# Annotated replacements in a minibinder for a pyridoxamine 5'-phosphate oxidase domain protein

The target was the pyridoxamine 5'-phosphate oxidase N-terminal domain-containing protein from Sandaracinus amylolyticus.

Target sequence: MLSAELVDVLESGPSMLIATRDAQRMPECTRAVGVVVRGPARVTIFVPRAVGARAVANLAVEPRIALTFSRPHDHRTYQLKGTTTAVRDASDDERAIVESYRASFAVALDVVGIPRRVTMRVSTWPAVAIDLDVTDVFEQTPGPAAGARLS

Starting binder sequence: RDEEEIPLFLEIMGTIIQDIKSWLDVDGKDKDNKKADKRLRKAVGNFLGPNFLMYFRLVRRRRRR

All structures and binding effects here were computational predictions, with nothing measured experimentally.

## Round 1: W to E at position 23

The binder's W23, in helix 1, lay against target R64, A66, K81 and G82 and hydrogen-bonded to R64 and the I65 backbone. Replacing it with E gave a far poorer predicted binder. The complex could no longer be modelled reliably, probably because a small, charged side chain could not cover the surface the indole ring had occupied.

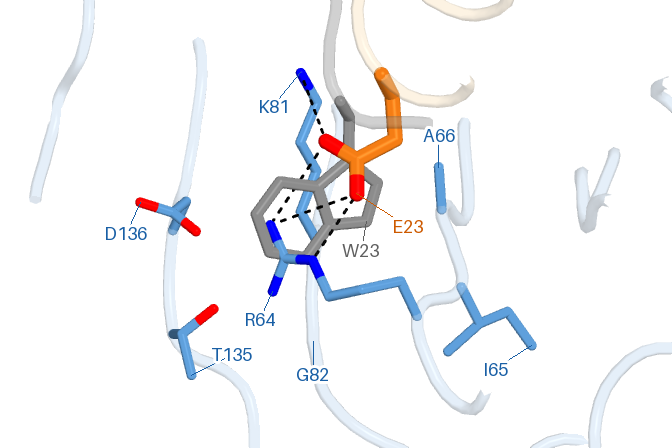
W to E at position 23, with the old side chain gray, the new one orange, and target residues including R64, A66 and K81 blue. These views use one predicted model apiece and draw its polar contacts as dashes; a bond that most other predictions lack is treated as absent in the text.

## Round 2: F to H at position 47

In helix 2, binder F47 rested on target S15, M16, L17 and T68. The H replacement was predicted to impair binding severely. No trustworthy arrangement emerged, suggesting that this patch needed a nonpolar ring and poorly tolerated a smaller, polar one.

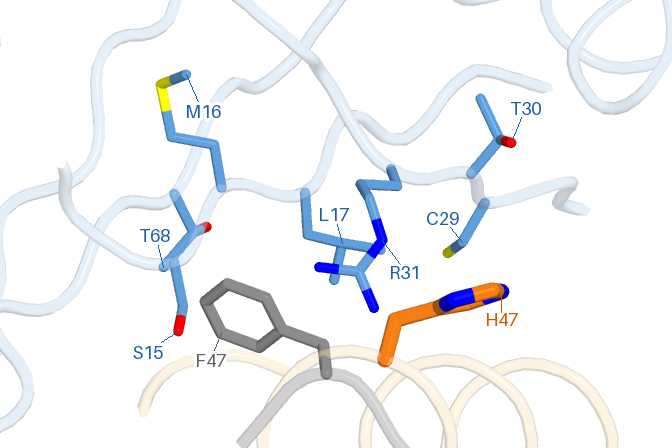
F to H at position 47, with target S15, M16, L17 and T68.

## Round 3: T to N at position 15

Binder T15 leaned on target Q140. The N variant outperformed the starting design in silico and became the parent sequence. N15 only grazed target Q140 and A146. Elsewhere, binder F47 reached target F69 and S70, and binder P50 met target P72, while binder D19 and N51 lost hydrogen bonds. The benefit may have come from this resettling.

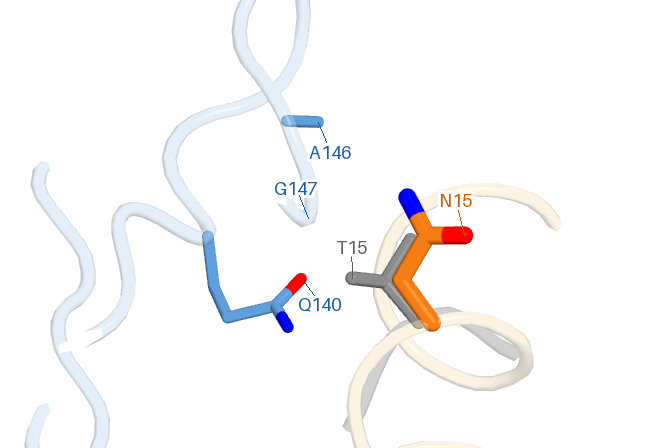
T to N at position 15, with target Q140, A146 and G147.

## Round 4: M to V at position 54

Binder M54 had no persistent target contact in the parent sequence. With V there, the design was a poorer predicted binder. V54 brushed target V112 and G113, but the newly gained contacts of binder F47 and P50 disappeared. A short, branched residue may have suited the helix less well.

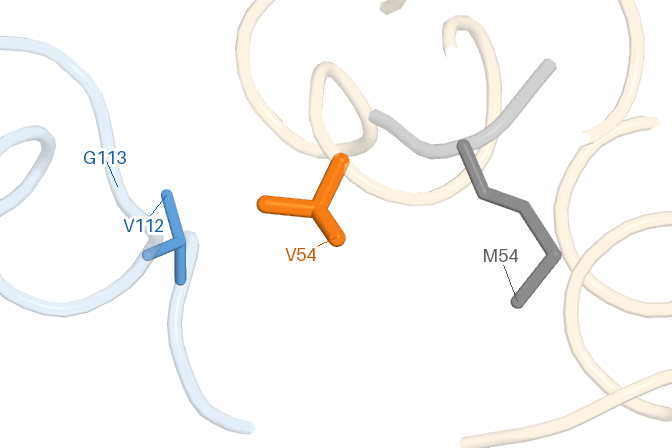
M to V at position 54, with target V112 and G113.

## Round 5: Y to W at position 55

The binder's Y55, also in helix 2, did not consistently touch the target. The W variant underperformed in silico. Its larger ring found no lasting partner either, and binder N51 lost a hydrogen bond to target H75. The added bulk seemingly shifted its neighbours without contributing anything itself.

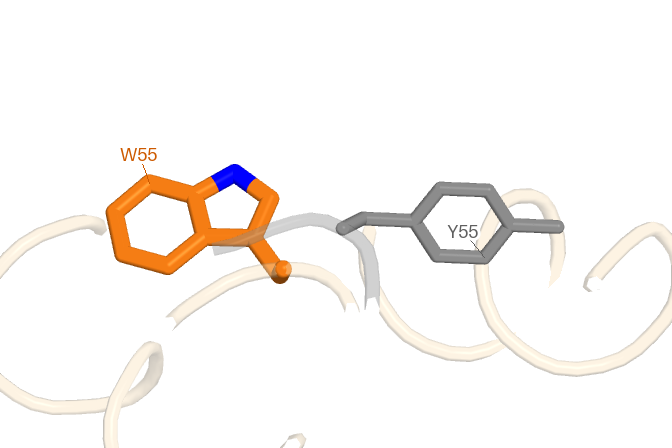
Y to W at position 55, with no target residue near enough to draw.

## Round 6: V to W at position 44

Binder V44 made only glancing contact with target L17. Introducing W was predicted to impair binding greatly. The binder's placement became uncertain, probably because there was too little room for so large a ring.

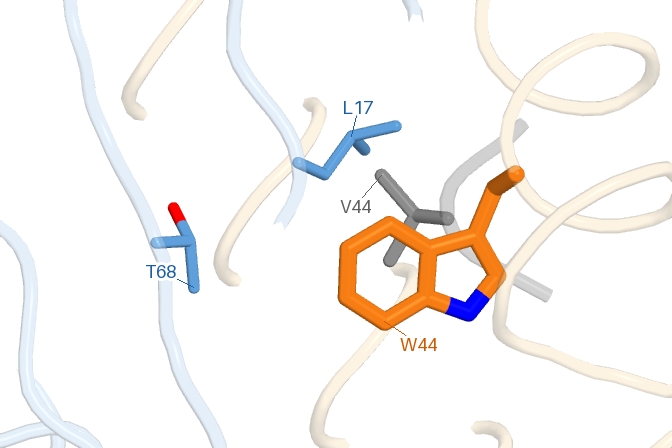
V to W at position 44, with target L17 and T68.

## Round 7: K to N at position 29

K29, in the binder loop between helices 1 and 2, had no regular target partner. The N replacement yielded a poorer predicted binder. N29 likewise stayed clear of the target, and although helix 2 contacts shifted, nothing local explained the decline.

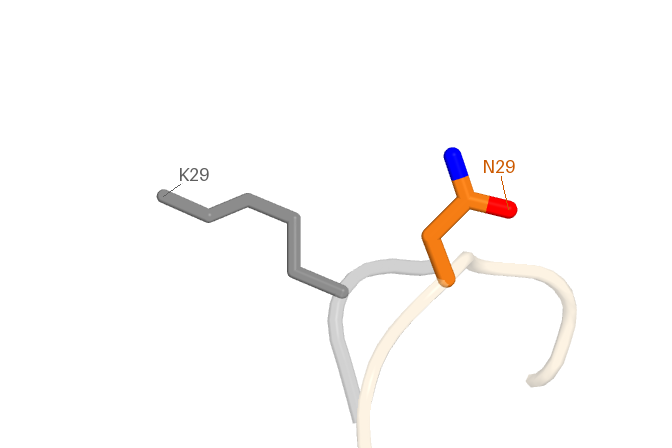
K to N at position 29, with the old binder laid onto the new pose and no target residue in drawing range.

## Round 8: N to K at position 15

Binder N15 lightly touched target Q140 and A146. Changing it to K made the design underperform badly in silico. K15 skimmed the same residues, but the contacts that binder F47 and P50 had gained in round 3 were lost. Since both T and N fared better, length or positive charge may have been unwelcome here.

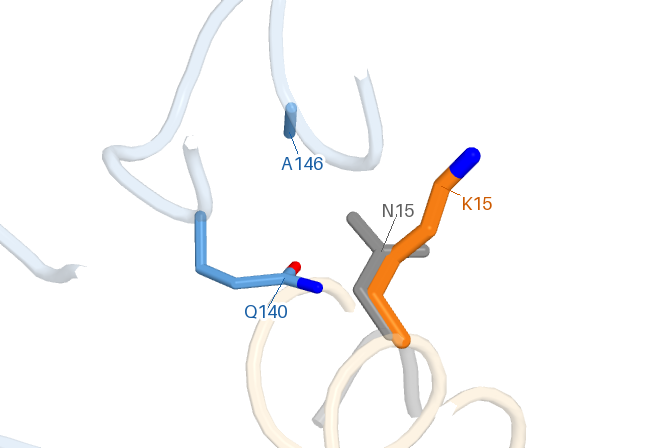
N to K at position 15, with target Q140 and A146.

## Round 9: E to I at position 11

The binder's E11 hydrogen-bonded to the backbone of target G143. Predicted binding was greatly impaired by the I replacement. I11 had no stable target contact, and binder F47 and P50 again lost partners. A branched, hydrophobic residue may have been ill suited to this apparently exposed position.

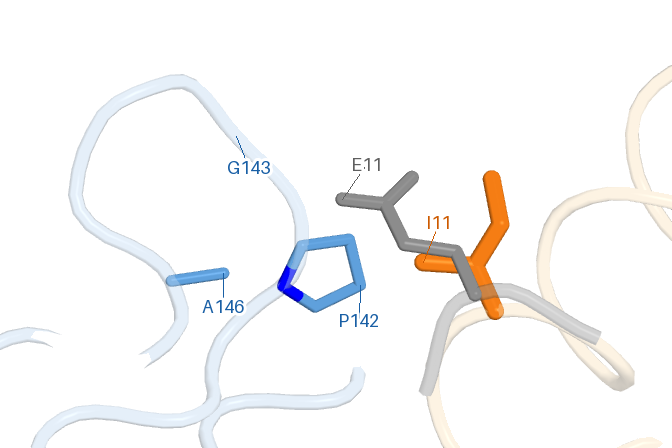
E to I at position 11, with target P142, G143 and A146.

## Round 10: I to V at position 12

Binder I12 sat against target P142. Shortening it to V produced a much poorer predicted binder. V12 still reached P142, but binder P50 lost target P72 and binder N51 lost its hydrogen bond to target H75. The smaller side chain probably left this site underfilled.

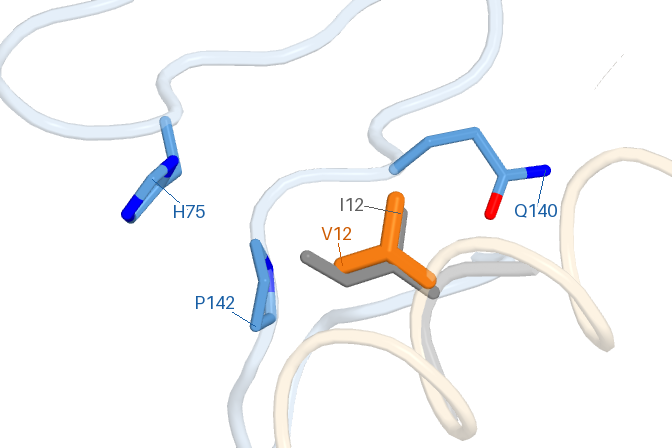
I to V at position 12, with target H75, Q140 and P142.

## Round 11: L to W at position 24

At the end of helix 1, binder L24 nestled among target A19, T20, R21 and R64, with a backbone hydrogen bond to R21. The W variant underperformed by a wide margin in silico. No dependable bound structure was obtained, suggesting that a site fitted to leucine could not accommodate an indole.

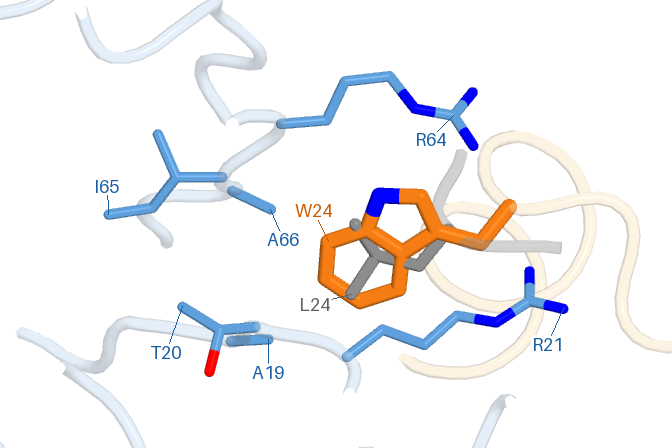
L to W at position 24, with target A19, T20, R21 and R64.

## Round 12: E to K at position 11

Binder E11, hydrogen-bonded to the target G143 backbone, was next replaced with K. Predicted binding was essentially unchanged, and the parent sequence was kept. K11 formed no lasting target contact, so that hydrogen bond appeared dispensable. The penalty in round 9 therefore more likely reflected isoleucine's shape or hydrophobicity.

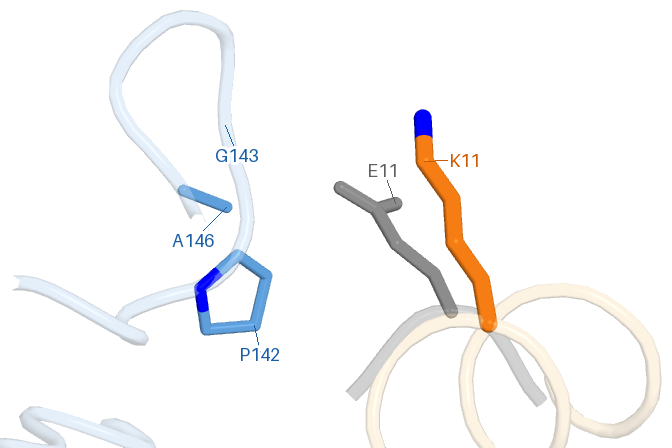
E to K at position 11, with target P142, G143 and A146.

## Round 13: A to V at position 43

The binder's A43 faced target C29 from helix 2. A far poorer predicted binder resulted from the V replacement. The model could not settle on a credible complex, probably because the helix approached too closely here to admit a branched side chain.

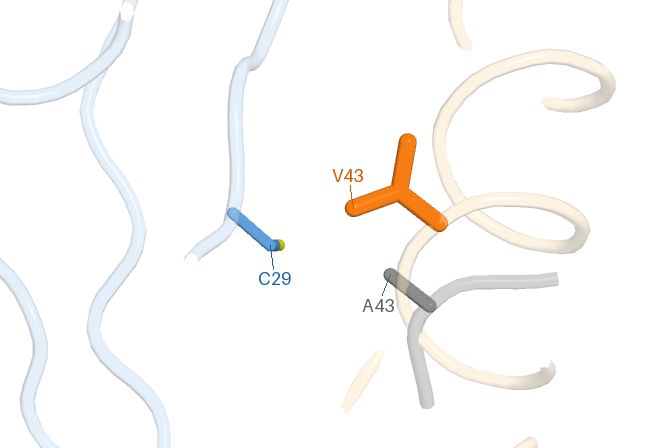
A to V at position 43, with target C29.

## Round 14: I to F at position 12

Binder I12, still resting on target P142, was this time changed to F. The replacement was predicted to improve binding and joined N15 in the parent sequence. F12 kept P142 and added target H75 and T77, while binder R57 gained a hydrogen bond to the target V111 backbone. The order of V, I and F suggested that this site rewarded more nonpolar bulk.

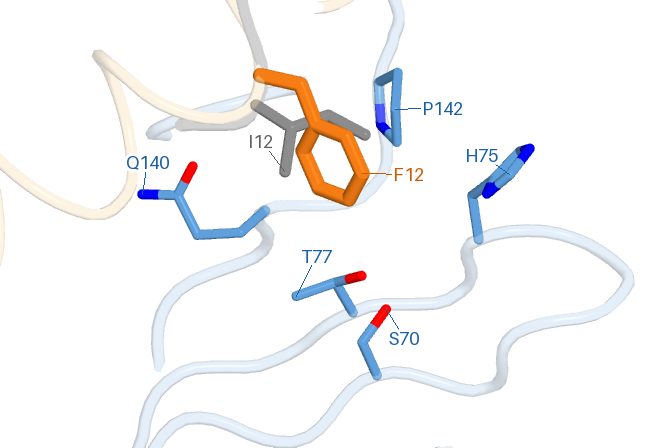
I to F at position 12, with target H75, T77 and P142.

## Round 15: D to G at position 25

Binder loop residue D25 formed a salt bridge with target R64. With G in its place, the design underperformed in silico. G25 made a backbone hydrogen bond to target R25, but the salt bridge was gone. Losing negative charge beside the target's arginines, or loosening the loop, could have accounted for the drop.

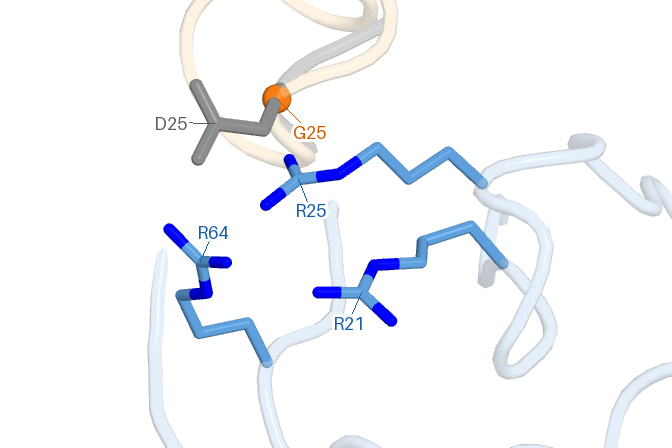
D to G at position 25, with target R21, R25 and R64.

## Round 16: Y to W at position 55

In the parent sequence containing F12, binder Y55 just reached target H75. Here the W variant was a better predicted binder and was carried forward. W55 lay against target H75 and P142, and binder V59 met target V112, although the R57 hydrogen bond from round 14 was lost. Only position 12 distinguished this background from that of round 5, so F12 probably helped seat the indole on the patch they shared.

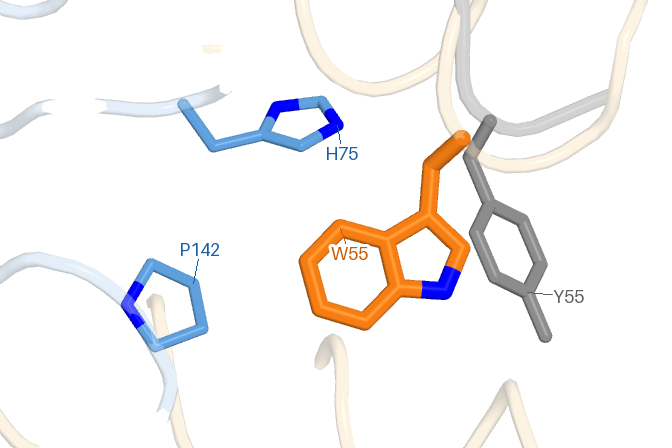
Y to W at position 55, with target H75 and P142.

## Round 17: L to K at position 8

Binder L8 no longer had a consistent target contact. The K variant performed about as well in silico, and the parent sequence stayed as it was. K8 also remained off the target, which probably explained the tolerance, while binder D19 gained a salt bridge with target K81 without evident benefit.

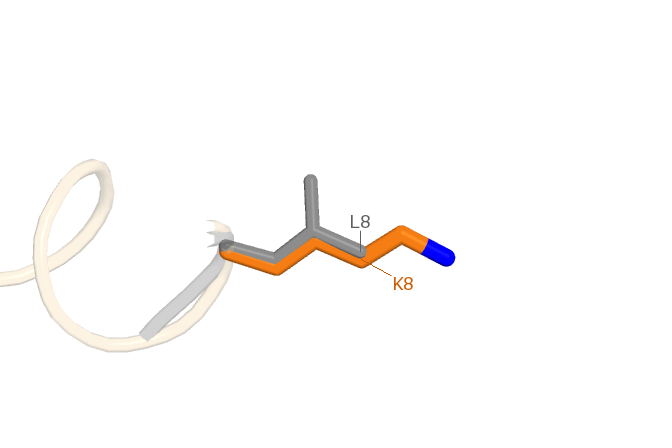
L to K at position 8, with no target residue close enough to show.

## The final design and what the predictions favor

The best design came from round 16 and carried N15, F12 and W55. It was a far better predicted binder than the start, with a confidently modelled interface.

Final binder sequence: RDEEEIPLFLEFMGNIIQDIKSWLDVDGKDKDNKKADKRLRKAVGNFLGPNFLMWFRLVRRRRRR

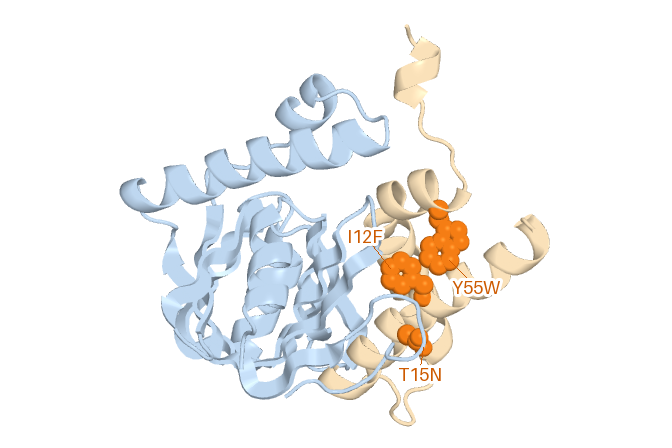
The whole final complex, with the target pale blue, the binder pale orange, and side chains that differ from the start as orange spheres.

The predictions favor an interface carried by fitted hydrophobic side chains: binder W23 across target R64, A66, K81 and G82; binder L24 beside target A19 to R21; and binder F47 over target S15 to L17 and T68 to S70. Target H75 and P142 suit aromatic rings at binder positions 12 and 55, though W55 helped only with F12 present.

Around these anchors, the models favor small residues at binder positions 43 and 44, N at 15, M at 54, K at 29, and D at 25 near the target's arginines. Binder position 11 accepts either charge, and position 8 accepts L or K. The predictions argue against polar replacements at binder positions 23 and 47, extra bulk at 24, 43 and 44, a smaller residue at 12, I at 11 and K at 15.